The target is a DUF4440 domain-containing protein from Pseudomonadota.

Target sequence: MTTQKDIMELERRFWQAMVDMDVDTAISLLDRDSVSVSGGGIHAFTPDEYKAMALAGDGRITAFEFSDERVIFPTPDVAVASYRADQSFTVGGERHDMVVYDTTTWVRKNGAWVASAHTETPRQPAS

Starting minibinder sequence: MSNKSKLQRKKDRARKYVEKYRKAGVKSFADDLEEVTNEAKTEKELIQSILSFSMWQAPSLFVLAD

The predicted pose of the binder on its target:
């Protein structure tokens, strides 16, 4: 039986792949068609499009830590993970820190869990 | 071209990434990046708009390198 812990391990695996620049692992966790929603827009992509985007960008997540984790299962084959991520990233060799509130919808297909939808909301500064 | 403002130089860099994403076949992302680039009136506005993109999409944060 898939547990909340199992789903968060998949989430961590995707984030760790981003940290490691392991694009092959990251795309292995994606649905055939995935969608990302954020303040920057609604962006659908295939695994090949994700790979192209990852190779074209120059941002890199260097560290992350999850908290406030909650996973629900609307059906046994659908999981919605929500969490806070404290992330660090570099641009041009300079480190930046950012807090985001994310969700990921995981779907079990052919015995494997894949991410089909993701949302990300940056935390608003306190002042 | 050394007489360009800092904002214009950041926009020029953002537009180079818009073209990279467009050539890579991620049109929707490239169009949205171009839109926020064109609309920004300050460096702060441009940076904040780009930071609103999801890191899951490996968005370009190149404007922070300046």
């Amino acid at each position: 039986m898939t547990t909340q812990k199992d789903i968060m391990e998949l989430e961590r695996r995707f984030w760790q792949a981003m940290v490691d620049m392991d694009v092959d692992t990251a795309i292995s966790l994606l649905d055939r068609d995935s969608v990302s929603v954020s303040g920057g827009g609604i962006h659908a992509f295939t695994p090949d499009e994700y790979k192209a985007m990852a190779l074209a960008g120059d941002g890199r997540i260097t560290a992350f830590e999850f908290s406030d984790e909650r996973v629900i299962f609307p059906t046994p084959d659908v999981a919605v993970a929500s969490y806070r991520a404290d992330q660090s990233f570099t641009v041009g060799g300079e480190r930046h820190d950012m807090v985001v509130y994310d969700t990921t919808t995981w779907v079990r297909k052919n015995g494997a869990w894949v991410a089909s939808a993701h949302t990300e909301t940056p935390r608003q500064p306190a002042s | 071209m050394s007489n360009k403002s800092k904002l214009q130089r950041k926009k020029d860099r953002a537009r180079k990434y818009v073209e990279k994403y467009r050539k890579a076949g991620v049109k929707s992302f490239a169009d949205d990046l171009e839109e926020v680039t064109n609309e920004a009136k300050t460096e702060k506005e441009l940076i904040q708009s780009i930071l609103s993109f999801s890191m899951w999409q490996a968005p370009s944060l190149f404007v922070l390198a300046d």

All structures and binding outcomes here are computed predictions, not measurements.

## Variant 1: F53A and W56F

Binder F53 rests on target G40 and H43. Binder W56 nestles among target residues including F14, W15 and M18, and hydrogen-bonds to H118. Are F53A and W56F together expected to enhance or reduce affinity?

Prediction: They are expected to reduce it greatly, so the starting design remains the baseline. No reliable bound arrangement emerges. Shrinking both aromatic side chains probably removes important packing, though their effects cannot be separated.

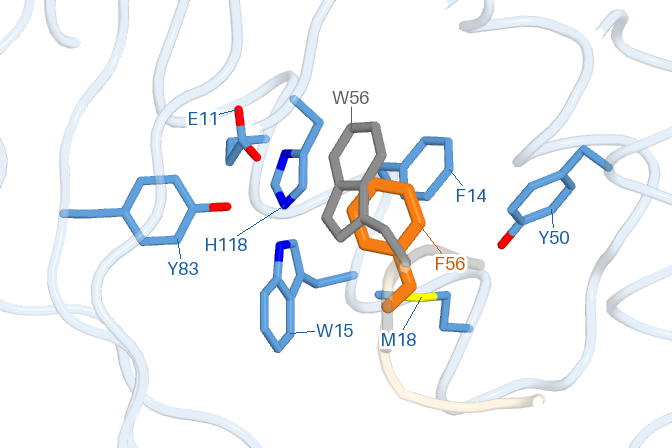
W56F near target F14, W15, M18 and H118, with the old side chain gray, the new one orange and target residues blue. These views use one predicted model apiece and draw its polar contacts as dashes; the discussion ignores those that don't recur across predictions.

## Variant 2: F29L, Q57E and P59N

Binder F29 touches target H43 and M53, binder Q57 also touches M53, and binder P59 has no lasting contact. What do F29L, Q57E and P59N do to binding?

Prediction: They enhance modelled binding and enter the baseline. L29 keeps both partners, E57 adds a hydrogen bond to target H43, and N59 meets target G57. The new bond may help, as may removing proline from helix 4, but no mutation is tested alone.

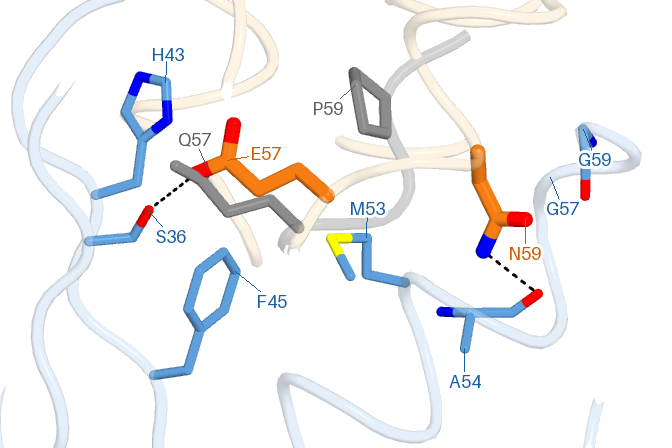
Q57E and P59N with target H43, M53 and G57.

## Variant 3: S54T and D66A

Binder loop residue S54 hydrogen-bonds to target S36 and, through its backbone, S38, while touching E120. The binder's terminal D66 grazes target G92. Are S54T and D66A good or bad news for binding?

Prediction: Bad news: computed binding suffers, and both are dropped. T54 keeps the E120 contact but neither hydrogen bond, while A66 meets target V91. Threonine's extra methyl may disturb a close polar fit, although D66A could contribute.

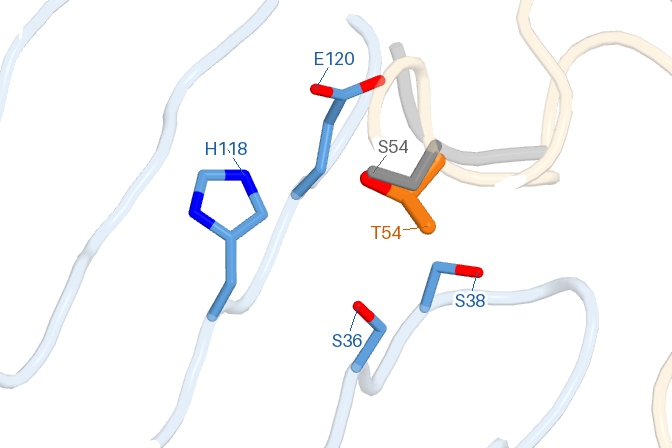
S54T with target S36, S38 and E120.

## Variant 4: F53S and A58G

Binder F53 lies against target G40 and H43, and binder A58 against target I61. Does binding go up, go down or stay flat after F53S and A58G?

Prediction: Down, in the model, so the baseline stands. S53 only skims target S38, G40 and E120, and G58 hardly reaches target G59. Lost nonpolar surface is a likely cause, and glycine may also loosen helix 4.

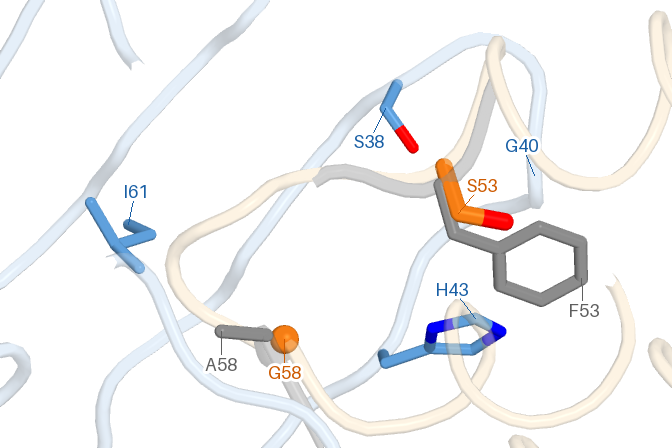
F53S and A58G with target G40, H43 and I61.

## Variant 5: L51N

L51, in binder helix 3, leans on target F89. What consequence does L51N have for binding?

Prediction: Binding is predicted to weaken, and leucine stays. N51 contacts target M98 instead of F89. A polar amide probably suits these greasy side chains less well than leucine does.

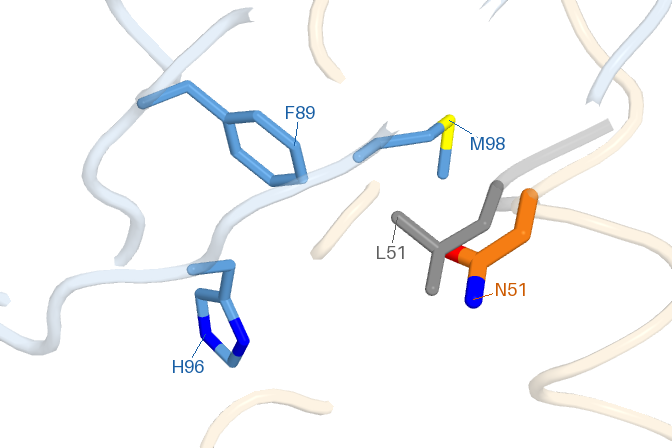
L51N with target F89, H96 and M98.

## Variant 6: S54Y

Binder S54 sits against target S36, S38 and E120. Is S54Y worth pursuing for binding?

Prediction: No, it is expected to bind far worse and is discarded. The binder cannot be placed on the target with confidence. A plausible reason is that tyrosine's ring cannot fit where the loop approaches the target's strands.

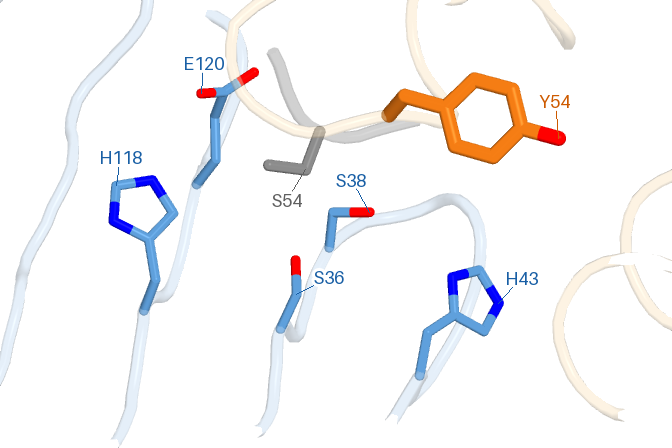
S54Y laid onto the earlier design's pose, with target S36, S38 and E120.

## Variant 7: N59H

N59, in binder helix 4, touches target loop residue G57. Is N59H expected to enhance or reduce affinity?

Prediction: It is expected to do neither appreciably, so asparagine stays. H59 brushes target M18, Y50, A54, G59 and R60. Such glancing contacts may simply offset the one they replace.

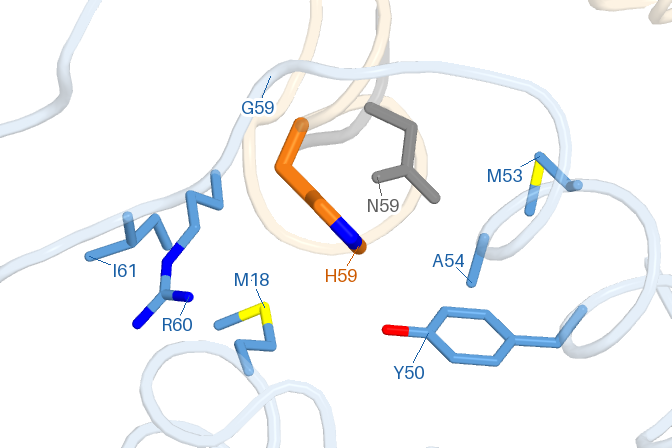
N59H with target M18, Y50, A54, G59 and R60.

## Variant 8: F53D and E57R

Binder F53 covers target G40 and H43, while binder E57 hydrogen-bonds to target H43 and touches M53. What do F53D and E57R do to binding?

Prediction: They severely impair modelled binding and are not kept. The binder shifts, with D53 hydrogen-bonding to target S38 and the G40 backbone, and R57 forming a salt bridge with target E120. Neither now contacts H43, and binder S52 loses its backbone bond to target S38. The new polar pairings apparently cannot repay the loss of the original fit.

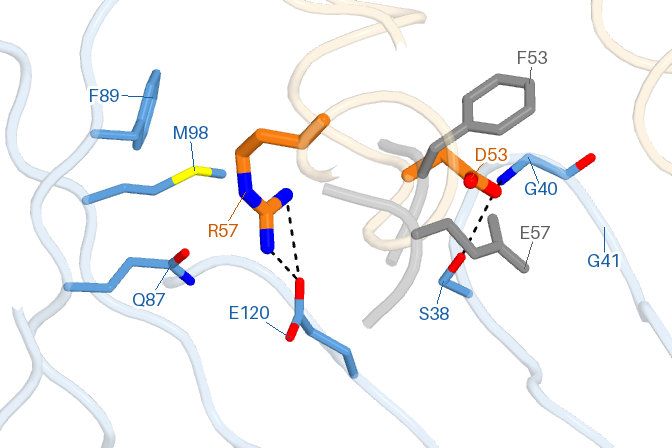
E57R and F53D with target S38, G40 and E120, the old binder laid onto the new pose.

## Variant 9: M55L and N59K

Binder M55 contacts target W15, I61, Q87 and E120, and binder N59 contacts target G57. What news do M55L and N59K bring for binding?

Prediction: Neutral news: predicted binding is about the same, and the baseline holds. L55 keeps the backbone bond to target E120 and lies against Q87 and F89, while K59 grazes target G59. Leucine seems an adequate hydrophobic substitute, unless the two mutations cancel out.

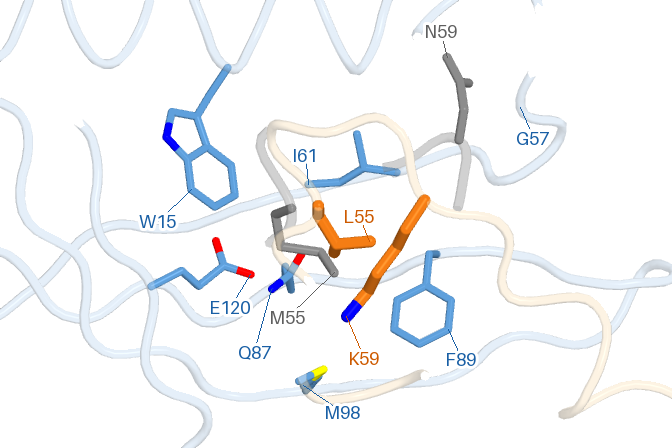
M55L and N59K with target G57, Q87, F89 and E120.

## Variant 10: S52Q

At the end of binder helix 3, the S52 backbone hydrogen-bonds to target S38, G39 and G40. Is binding up, down or flat after S52Q?

Prediction: Up, as computed, and Q52 joins the baseline. Its contacts match serine's, so they do not explain the gain. Elsewhere, binder K20 and S28 gain hydrogen bonds to the backbones of target A56 and I42, while some packing is lost. Glutamine's greater preference for helices may steady this segment.

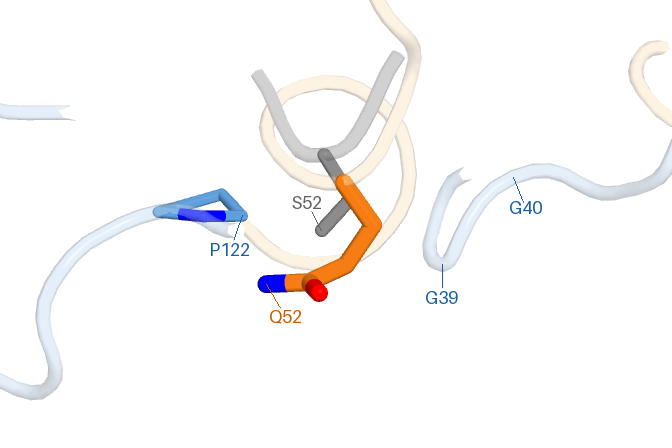
S52Q with target G39, G40 and P122.

## Variant 11: S54H and E57N

Binder S54 adjoins target S38 and E120. Binder E57 now hydrogen-bonds to target S36 and H43 and touches F45 and M53. What consequence do S54H and E57N have for binding?

Prediction: Modelled binding becomes much weaker, and both are rejected. The binder repositions, with H54 hydrogen-bonding to target Q87 and E120 and N57 scarcely reaching target M18. Crowding at position 54 and the loss of glutamate's bonds are both plausible causes.

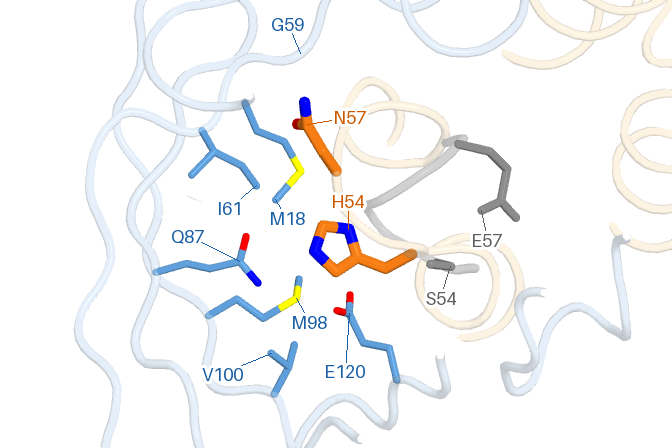
E57N and S54H with target M18, Q87 and E120, the old binder laid onto the new pose.

## Variant 12: K27N, E39K and F62L

K27 and E39, in binder helix 2, make no persistent target contact, whereas binder F62 rests on target F89 and M98. Is the combination of K27N, E39K and F62L worth pursuing?

Prediction: No, it is predicted to bind worse, so the baseline is unchanged. L62 touches target V91 instead. N27 and K39 still lack steady partners, but binder K20 and S28 lose their bonds to the target backbone. The harm may be indirect and cannot be assigned to one mutation.

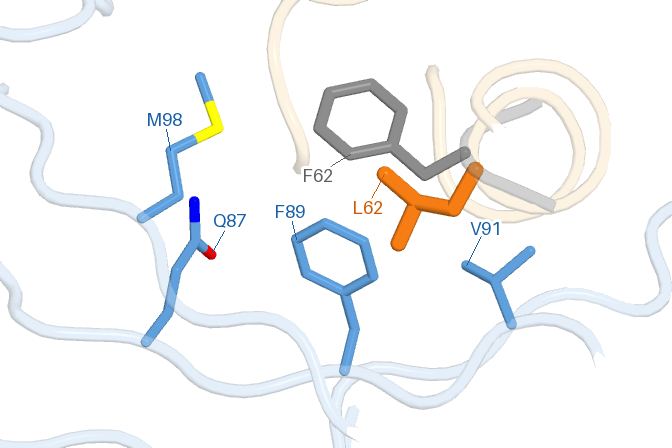
F62L with target F89, V91 and M98.

## Variant 13: N59D

Binder N59 now hydrogen-bonds to the backbone of target R60 and I61. Is N59D expected to enhance or reduce affinity?

Prediction: Neither; expected affinity hardly moves, and N59 is retained. D59 bonds to the backbone of target D58 and G59 instead. This target loop appears to offer alternative partners of similar value.

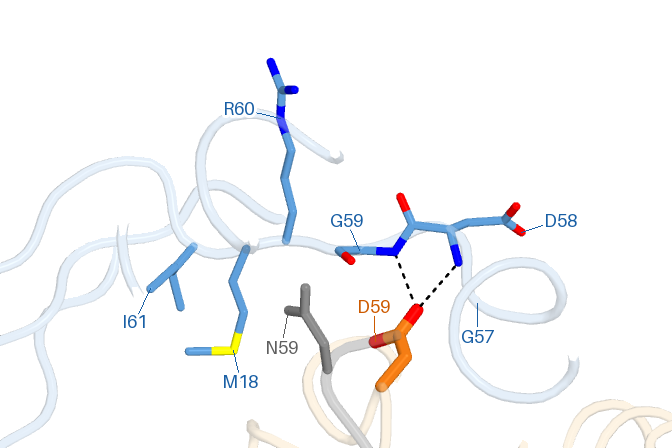
N59D with target D58, G59, R60 and I61.

## Variant 14: L51Y, F53H and M55R

Binder L51 touches target M98, binder F53 meets target G40 and H43, and binder M55 leans on target I61. What do L51Y, F53H and M55R do to binding?

Prediction: They sharply impair computed binding and are set aside. Y51 keeps target M98, H53 loses target H43, and R55 gains a salt bridge with target E120. Making three hydrophobic positions more polar may cost more in shed water than the bridge returns.

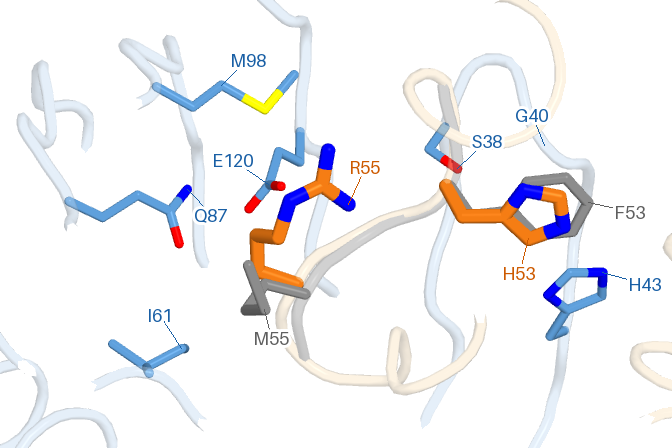
M55R and F53H with target G40, H43 and E120.

## Variant 15: V26P and F62L

Binder loop residue V26 contacts target E49 and M53, and binder F62 contacts target F89 and M98. Are V26P and F62L good or bad news for binding?

Prediction: Good news: predicted binding rises, and both enter the baseline. P26 settles on target F45, and L62 on target R60 and F89. Proline may stiffen the loop in a useful shape. F62L also appears in the unfavorable variant 12, so its own contribution is uncertain.

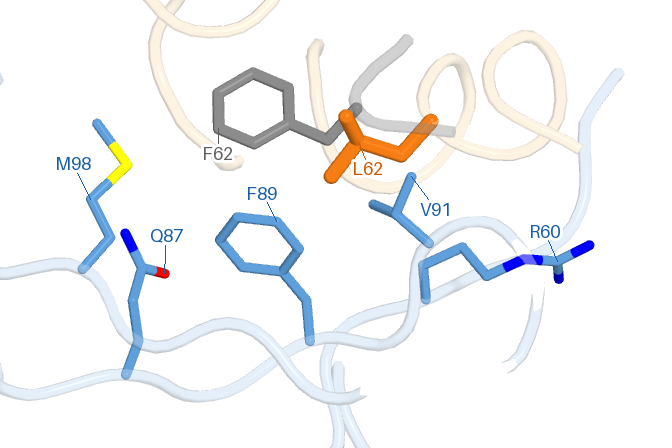
F62L with target R60, F89 and M98.

## Variant 16: S60A

S60, in binder helix 4, only brushes target M53, A54, G57 and D58. Is binding up, down or flat after S60A?

Prediction: Down, in the model, so serine stays. A60 has no stable contact, and binder W56 trades target L30, S36 and F45 for M18. A seemingly peripheral mutation may therefore act by changing how the tryptophan sits.

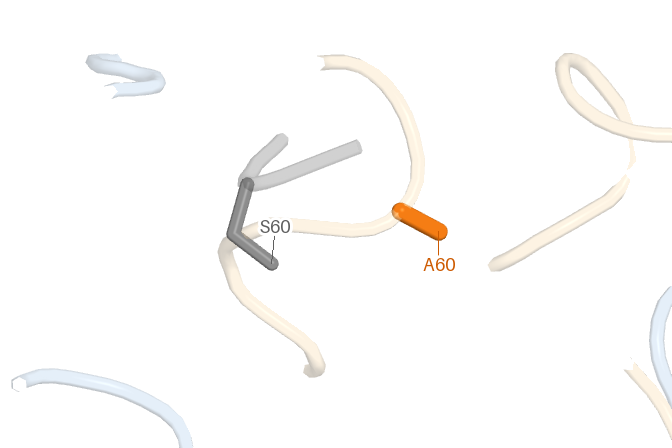
S60A with the old binder laid onto the new pose and no target residue near enough to draw.

## Variant 17: F53L

The ring of binder F53 lies on target G40 and H43. What consequence does F53L have for binding?

Prediction: Essentially none is predicted, and the baseline keeps F53. L53 retains target G40 but not H43, while binder M55 exchanges target Q87 for M18. Nonpolar bulk may matter more here than aromaticity.

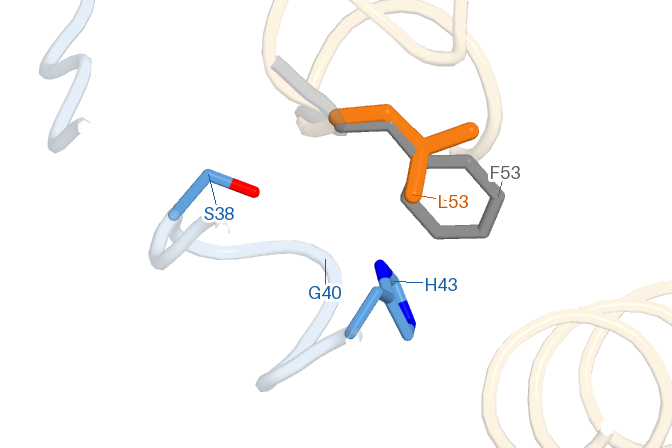
F53L with target S38, G40 and H43.

## Variant 18: Y21E, D32G and S54A

Binder Y21 touches target M53, binder D32 hydrogen-bonds to target H43, and binder S54 adjoins target S38 and E120. Is the combination of Y21E, D32G and S54A worth pursuing?

Prediction: No, it is modelled to bind worse and is dropped. E21 and A54 preserve those contacts, but G32 loses H43. That missing bond, or glycine's flexibility within helix 2, could explain the decline, though the other mutations may share responsibility.

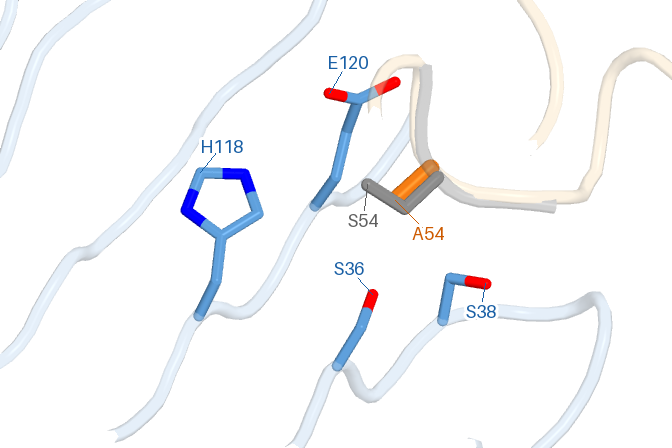
S54A with target S36, S38 and E120.

## Variant 19: F53Y

Binder F53 still meets target G40 and H43. Is F53Y expected to enhance or reduce affinity?

Prediction: It is expected to reduce affinity greatly, so phenylalanine stays. Y53 touches the same residues, and although binder S54 loses target E120, the contacts do not explain so large a drop. The added hydroxyl may be crowded or buried without a partner.

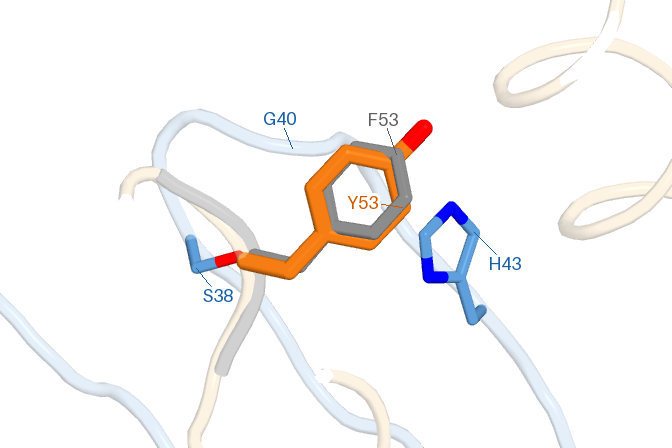
F53Y with target S38, G40 and H43.

## The resulting design

The best design carries V26P, F29L, S52Q, Q57E, P59N and F62L. It is predicted to bind far better than the start, with a confidently modelled interface.

Final sequence: MSNKSKLQRKKDRARKYVEKYRKAGPKSLADDLEEVTNEAKTEKELIQSILQFSMWEANSLLVLAD

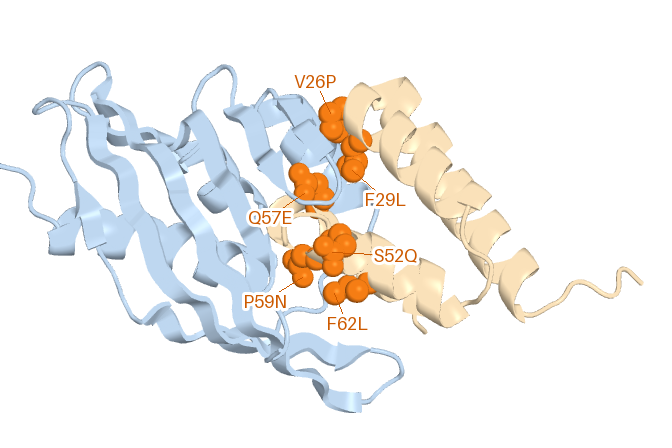
The final complex, with the target pale blue, the binder pale orange and side chains that differ from the start as orange spheres.

## What the predictions favor

Binder residues 52 to 57 form the heart of the modelled interface. The backbones of Q52, S54 and M55 hydrogen-bond to target S38, G39, G40 and E120, while binder W56 lies among target F14, L30, F45, Y50 and H118. The predictions favor glutamine at 52, phenylalanine or leucine at 53, a small serine at 54, and methionine or leucine at 55. They also support tryptophan at 56 and glutamate at 57, though these positions change only alongside others. Binder E57 and D32 both hydrogen-bond to target H43.

Around this core, the favored binder has leucine at 51 against target F89 and M98, serine at 60, and P26 together with L62. Binder position 59 tolerates several polar side chains.

The predictions argue against bulky residues at 54, small or polar ones at 53 (even tyrosine), asparagine at 51 and alanine at 60. They also discourage giving up the existing fit for a salt bridge to target E120, since both variants that form one are predicted to bind far worse.